Q: The target is the sigma-54 factor interaction domain of the Escherichia coli transcriptional activator HyfR.

Target sequence: IIYQSQAMEDLLQQVDIVAKSDSTVLICGETGTGKEVIARAIHQLSPRRDKPLVKINCAAIPASLLESELFGHDKGAFTGAINTHRGRFEIADGGTLFLDEIGDLPLELQPKLLRVLQEREIERLGGSRTIPVNVRVIAATNRDLWQMVEDRQFRSDLFYRLNVFPLELPPLRDRPEDIPLLAKHFTQKMARHMNRAIDAIPTEALRQLMSWDWPGNVRELENVIERAVL

Starting minibinder: SRSNRTAREAREHLGYAFSALADIYSFVLEDTGDLELANAGLEHFADNLGKPFSEEEIEAFIESDDDFATEEAKAIGRAVLEYLRSQ

This is the structural model for those sequences.
């Protein structure tokens, strides 16, 4: 993780504090701030580091398929359920499950997620038995979940179970000291990939990079550097 | 609204949260022996808890006899409350 800002140092201290536990972690931050990188760091610093880190993006999977992806299904659970399918909770058993964009989890699935967090067991769609699972949950969102609770778009009981140890990933504009380090890193990464020597970034260019708002955060900076090198 | 929950529901959620924090606190002390670091975790938790829960709700949890209100969770609750009151 590339940083020199105090905001990132404070965040990474909290990562060290929570990593050894089985506590649920809620990572908040804008798109492109590196929430997946923080989730991976928590897993790598944890006792589960040699176990699976399974990921699922709640916004990237159609709602009609998300239930089966999370919880699995038995053969015949619905039209097209030709085979038994293990869900992400079963695949992650003994390890860690990263739930990205948890704010996009459909309301109708939230009771099922809450049950897993409370009872540590799942049922497949169309299934008749409970399956015990031992999964550490790390969730991430770019939404204000508390505001969503007040707007009745997110269950309050699920929010409380996810918001056990919250982490806030600062936007890139609030960590401008890190921008020169990140820009250098991405430039060097591209130089190695292209097998070319690439000049240092001019001081005036760095100053302008540090003053930009970066609505796409670290991901946007990487893309800008990539395009400039090519 | 925060008033949509019962007093028992609030105490139950606090019991879960404080039990989790007790585990975090213990793991940090066991791994590092660093009391300051363990307290930093507690203070981080306390600073983020106040949005969904009031000091009155924390105090009610500490004084309760519910099954989920373990002595470890209550000890953490008292430390959190003391920290919040010192701010």

A: All structures and binding effects here are computed predictions, not measurements.

Q: Would the H44L mutant outcompete the starting binder for the target?

A: No, it is predicted to lose by a wide margin. His44, in the binder's second helix, rests against target Gln14 and Phe165 and hydrogen-bonds to the backbone of Pro166. Leucine cannot make that bond, which may explain the loss, but the mutant has no reliable modelled pose to inspect. His44 stays.

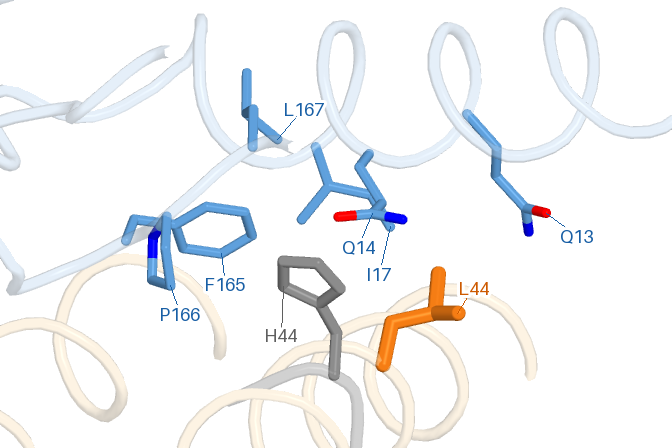
H44L near target Gln14, Phe165 and Pro166, with the old side chain gray, the new one orange and target residues blue. Throughout, dashed lines are the polar contacts of just the one model drawn; a bond that most other predictions lack is treated as absent in the text.

Q: How would you characterise the binding outcome of P52Y?

A: Predicted binding is impaired. Pro52, at the end of the binder's second helix, lies against target Phe159 and Tyr160. The larger tyrosine meets target Trp146 instead, and the pose shifts. New polar contacts form elsewhere, but binder Arg5 loses target Tyr160 and binder His13 loses target Asp157, apparently a poor trade. The parent sequence is unchanged.

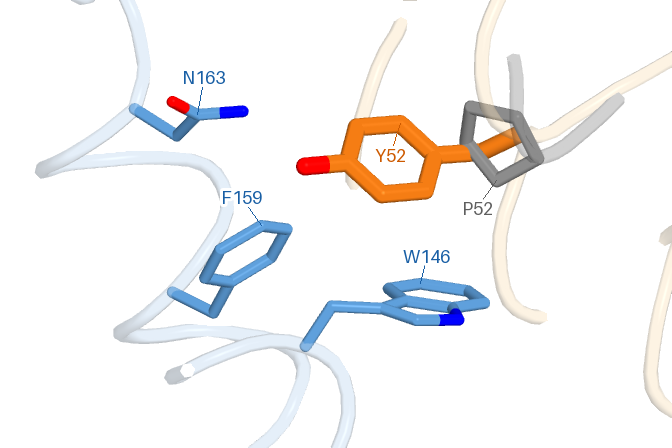
P52Y near target Trp146, Phe159 and Asn163, with the old binder laid onto the new pose.

Q: Is S1Q+A20E+P52Y affinity-enhancing, affinity-reducing or affinity-neutral?

A: Strongly affinity-enhancing, by prediction. In the binder's first helix, Ala20 hardly reaches target Ser23 and Val164, whereas the longer glutamate hydrogen-bonds to Ser23 and lies along Val164. Binder Tyr52 now touches both Trp146 and Phe159 of the target, and binder Asn48 gains a hydrogen bond to the backbone of target Asn163. At the binder's tip, Ser1 grazes target Glu150, while Gln1 holds no lasting contact.

Since P52Y alone hurts, Glu20 is a plausible source of the gain, but no mutant isolates it. This becomes the parent sequence.

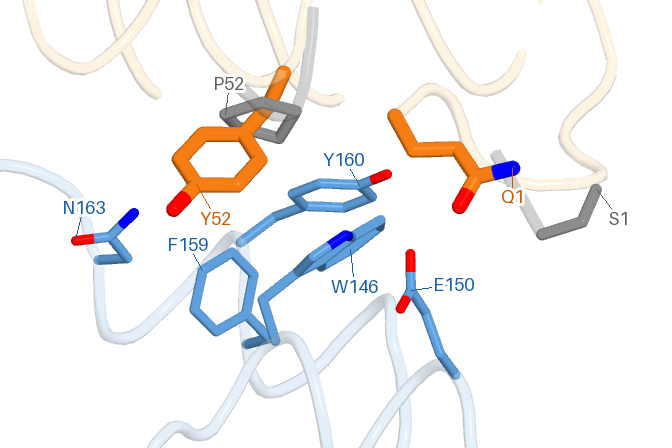
P52Y and S1Q with target Trp146, Glu150, Phe159 and Tyr160.

Q: Does F45Y strengthen or weaken the complex?

A: It weakens the modelled complex. Phe45, in the binder's second helix, sits against target Val164 and Phe165. Tyrosine hydrogen-bonds to target Gln14 and touches Val18, Phe165 and Pro166, but leaves Val164. The new bond may not repay the cost of putting a hydroxyl into a largely hydrophobic patch. Phe45 stays.

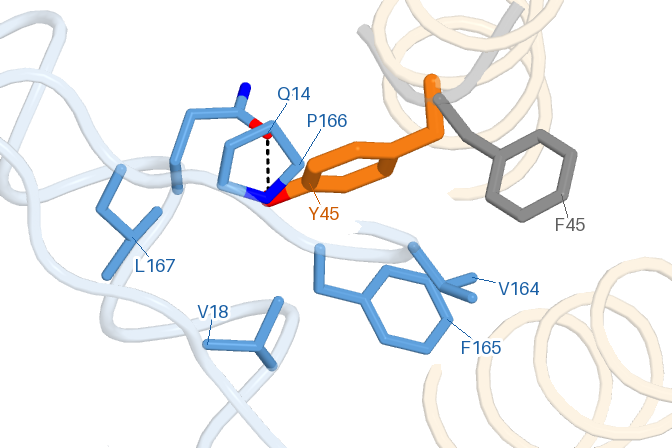
F45Y among target Gln14, Val18, Val164, Phe165 and Pro166.

Q: Weaker or stronger: the binder with S3L?

A: Neither, in the prediction. Ser3, in the binder's opening loop, only brushes target Tyr160, and leucine finds no consistent partner. A hydrophobic side chain presumably offers little unless it is buried. The swap is not kept.

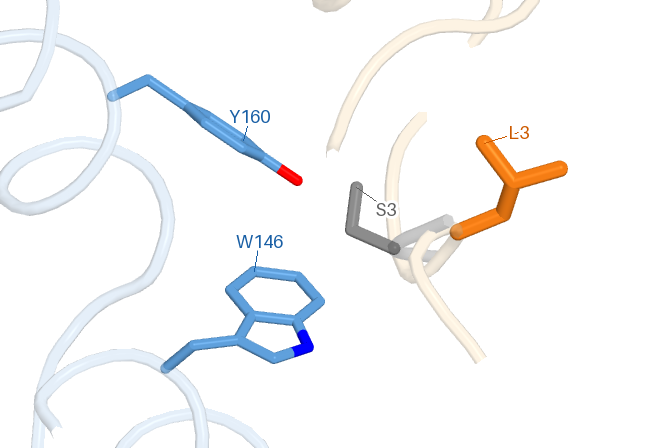
S3L with target Trp146 and Tyr160.

Q: Agree or disagree: H13F+F27A+D31S binds better than the parent sequence?

A: Disagree; predicted binding is about equal. All three swaps lie in the binder's first helix. Phe13 keeps the histidine's contact with target Tyr160 but drops Asp157. Ala27 touches target Lys20 and Ser21, as the phenylalanine does. Ser31 stays against Lys20 without the aspartate's salt bridge. Binder Val28 and Thr32 also come up against that lysine, so gains may offset losses. The parent sequence stands.

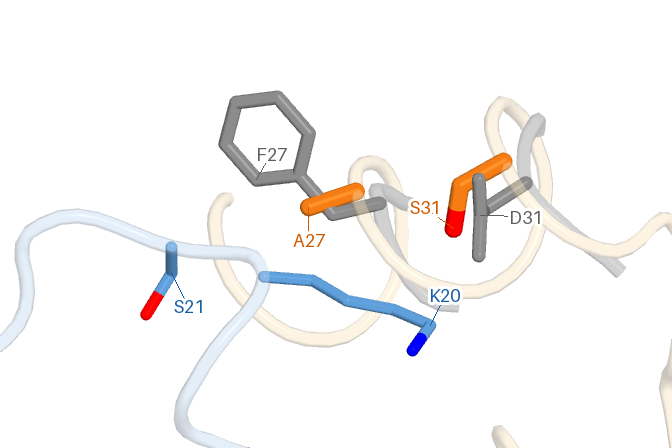
F27A and D31S beside target Lys20 and Ser21.

Q: Would the D67E mutant outcompete the parent sequence?

A: Plausibly not; their predicted binding is evenly matched. Binder position 67 is in a loop, where neither acid makes lasting contact with the target, and the charge is conserved. Asp67 stays.

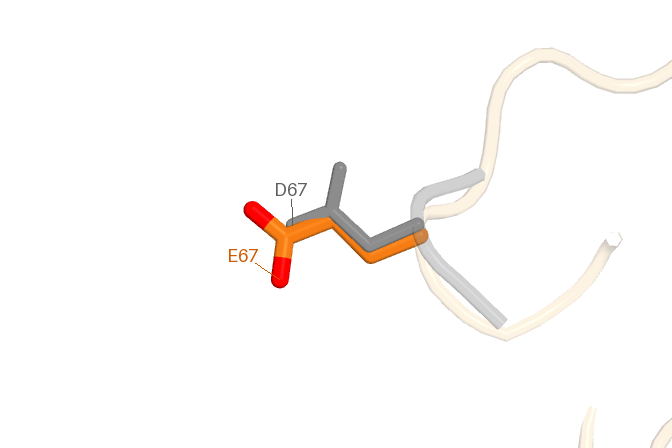
D67E, with no target residue close enough to be drawn.

Q: How would you characterise binding with H13E+F27A+D31E?

A: It is predicted to be essentially unchanged. Binder Glu13 keeps target Tyr160 and trades the histidine's Asp157 contact for a salt bridge to Arg161. Binder Glu31 preserves the salt bridge to target Lys20, and binder Ala27 still meets Lys20 and Ser21. The extra ion pair brings no evident net gain in this combination, perhaps because water competes for the charges. None of these swaps is adopted here.

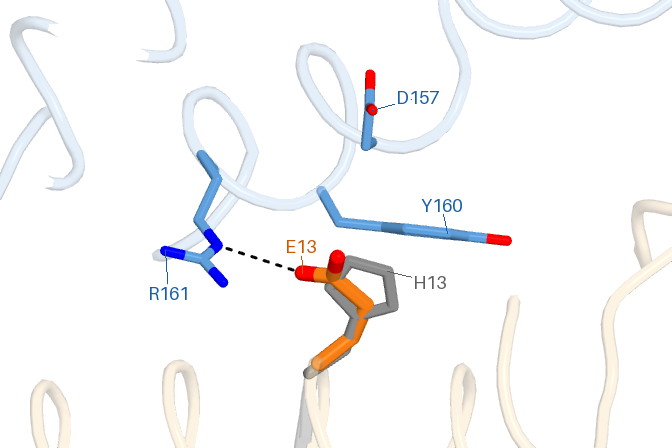
H13E with target Asp157, Tyr160 and Arg161.

Q: Categorise Y16G: affinity-enhancing, affinity-reducing or affinity-neutral?

A: Sharply affinity-reducing, as computed. Tyr16, in the binder's first helix, lies against target Arg161 and Val164, and glycine loses both contacts. Binder Glu20 gains a salt bridge to Arg161, while binder Asp31 loses its bridge to target Lys20. Removing the ring probably leaves a gap, and glycine may also loosen the helix. The swap is dropped.

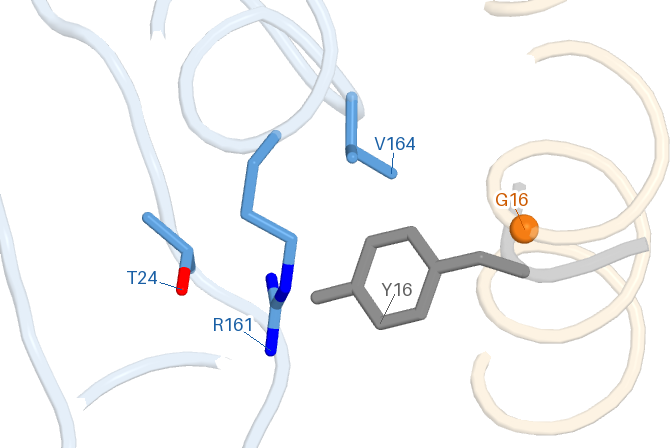
Y16G near target Thr24, Arg161 and Val164.

Q: Does Y16D strengthen or weaken the complex?

A: It is expected to weaken it greatly. An acid might seem a natural partner for target Arg161, but the short aspartate scarcely reaches it and gives up the tyrosine's contact with Val164. Together with the glycine result, this suggests that the site needs a large side chain to cover both residues. The binder keeps Tyr16.

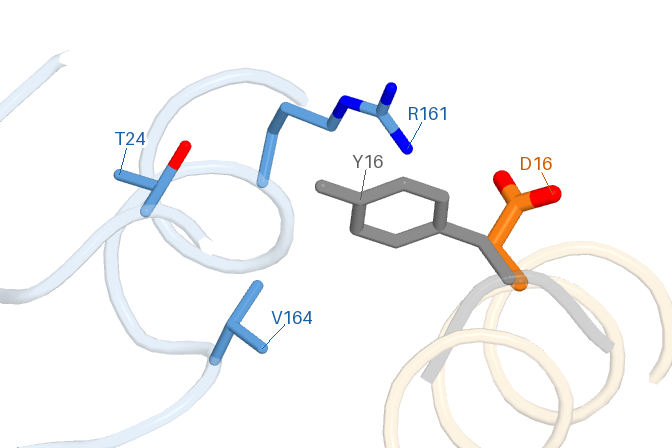
Y16D near target Thr24, Arg161 and Val164.

Q: Is the binder weaker or stronger with A17Q?

A: Slightly stronger, by prediction. Ala17, in the binder's first helix, has no consistent target contact. Glutamine reaches across to hydrogen-bond with the backbone of target Tyr160 and Asn163 and rests on Val164. Its length and amide tip seem to suit this mix of polar backbone and hydrophobic surface. A17Q joins the parent sequence.

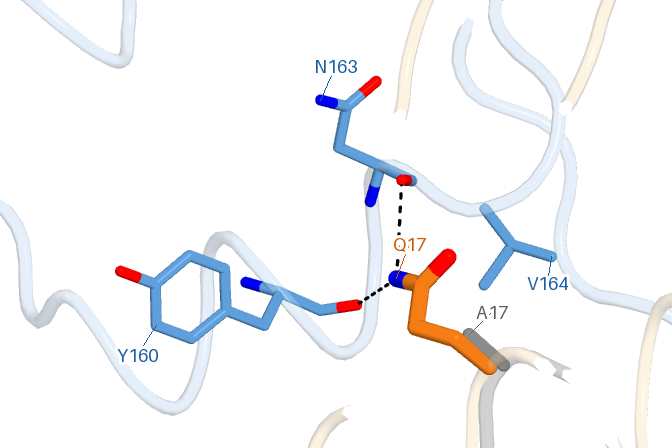
A17Q with target Tyr160, Asn163 and Val164.

Q: Agree or disagree: F27A alone gives a better binder than the parent sequence?

A: Agree, though the predicted gain is slight. Binder Ala27 retains the contacts with target Lys20 and Ser21, and its neighbour Val28 gains one with Lys20, as in both earlier mutants containing F27A. Removing the ring may let the lysine settle against the helix. Those earlier combinations come out neutral, so the benefit may depend on the surrounding sequence. F27A is carried forward.

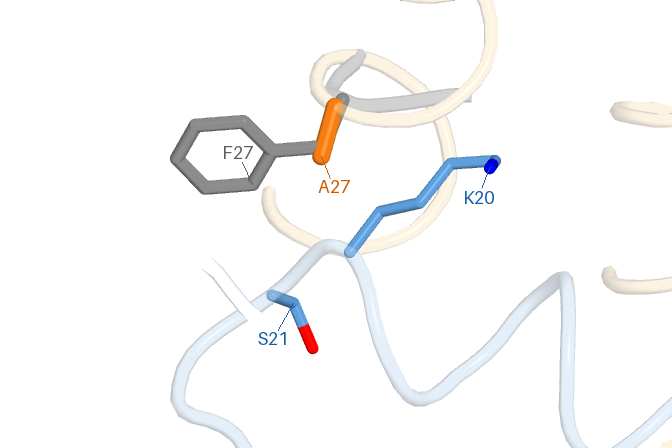
F27A beside target Lys20 and Ser21.

Q: Would S3Q+A40M+Y52T outcompete the parent sequence?

A: No, it is expected to lose. In the current parent, binder Ser3 touches target Trp146 and hydrogen-bonds to Tyr160; glutamine holds neither. In the binder's second helix, Met40 rests on target Gln13, which alanine only grazes. Binder Thr52 still meets target Trp146 and Phe159, though threonine offers less surface than tyrosine. Binder Asn48 also loses its bond to the backbone of target Asn163. The blame cannot be pinned on one swap, and none is kept.

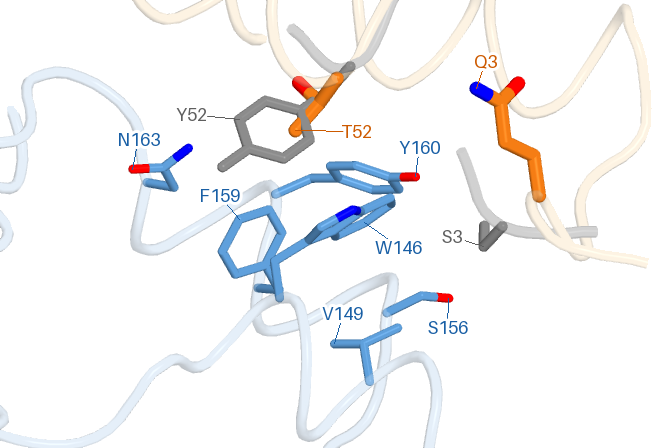
Y52T and S3Q with target Trp146, Phe159, Tyr160 and Asn163.

Q: How would you characterise the outcome of R2D+Q17W+A40Q?

A: Computed binding is about the same. Binder Trp17 keeps the hydrogen bond to the backbone of target Tyr160, loses the one to Asn163, and spreads over both residues and Val164. Binder Asp2 leans on target Trp146 and binder Gln40 hydrogen-bonds to target Gln13, where the old residues make only glancing contact. Meanwhile, binder Ser3 loses its contacts and binder His13 leaves target Asp157. These changes may cancel out, and the parent sequence stands.

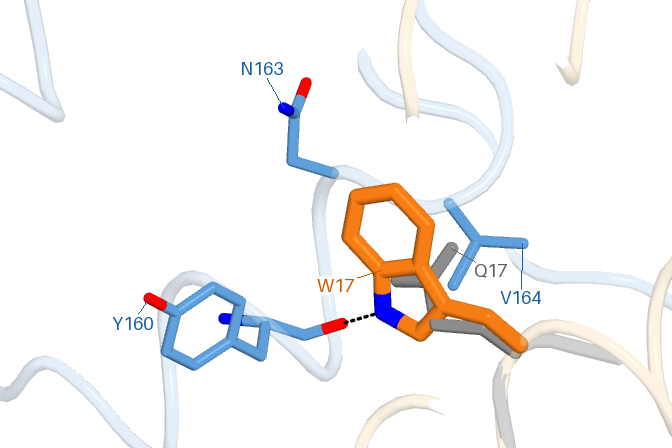
Q17W with target Tyr160, Asn163 and Val164.

Q: Which design is best overall?

A: The one carrying S1Q+A17Q+A20E+F27A+P52Y. Its interface is modelled with confidence, and it is predicted to bind far better than the start.

Its sequence: QRSNRTAREAREHLGYQFSELADIYSAVLEDTGDLELANAGLEHFADNLGKYFSEEEIEAFIESDDDFATEEAKAIGRAVLEYLRSQ

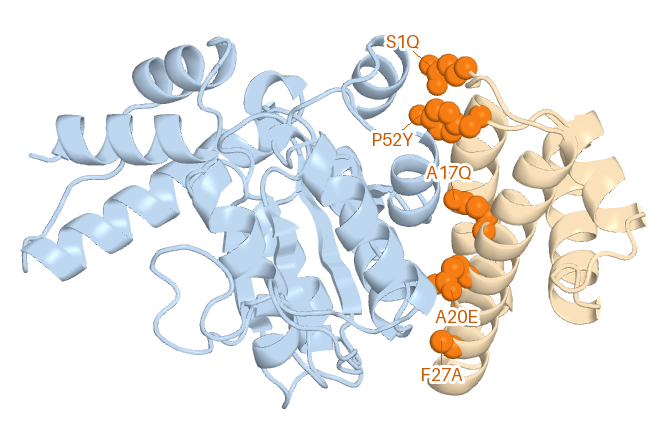
The whole final complex, with the target pale blue, the binder pale orange and side chains that differ from the start as orange spheres.

Q: What does this target want from a binder?

A: The predictions favor close packing and well-placed hydrogen bonds along the target stretch from Phe159 to Pro166. On the binder, that means a large ring at Tyr16, a hydrogen-bonding ring at His44 and a nonpolar one at Phe45. Glutamine at 17, long enough to reach the target backbone, helps slightly, as does a small alanine at 27 beside target Lys20. Binder Glu20, facing target Ser23, and binder Tyr52, facing target Trp146 and Phe159, are favored as part of a combination.

The predictions argue against glycine or aspartate at binder position 16, leucine at 44, tyrosine at 45, and tyrosine at 52 introduced alone. They give little reason to alter loop side chains that do not engage the target.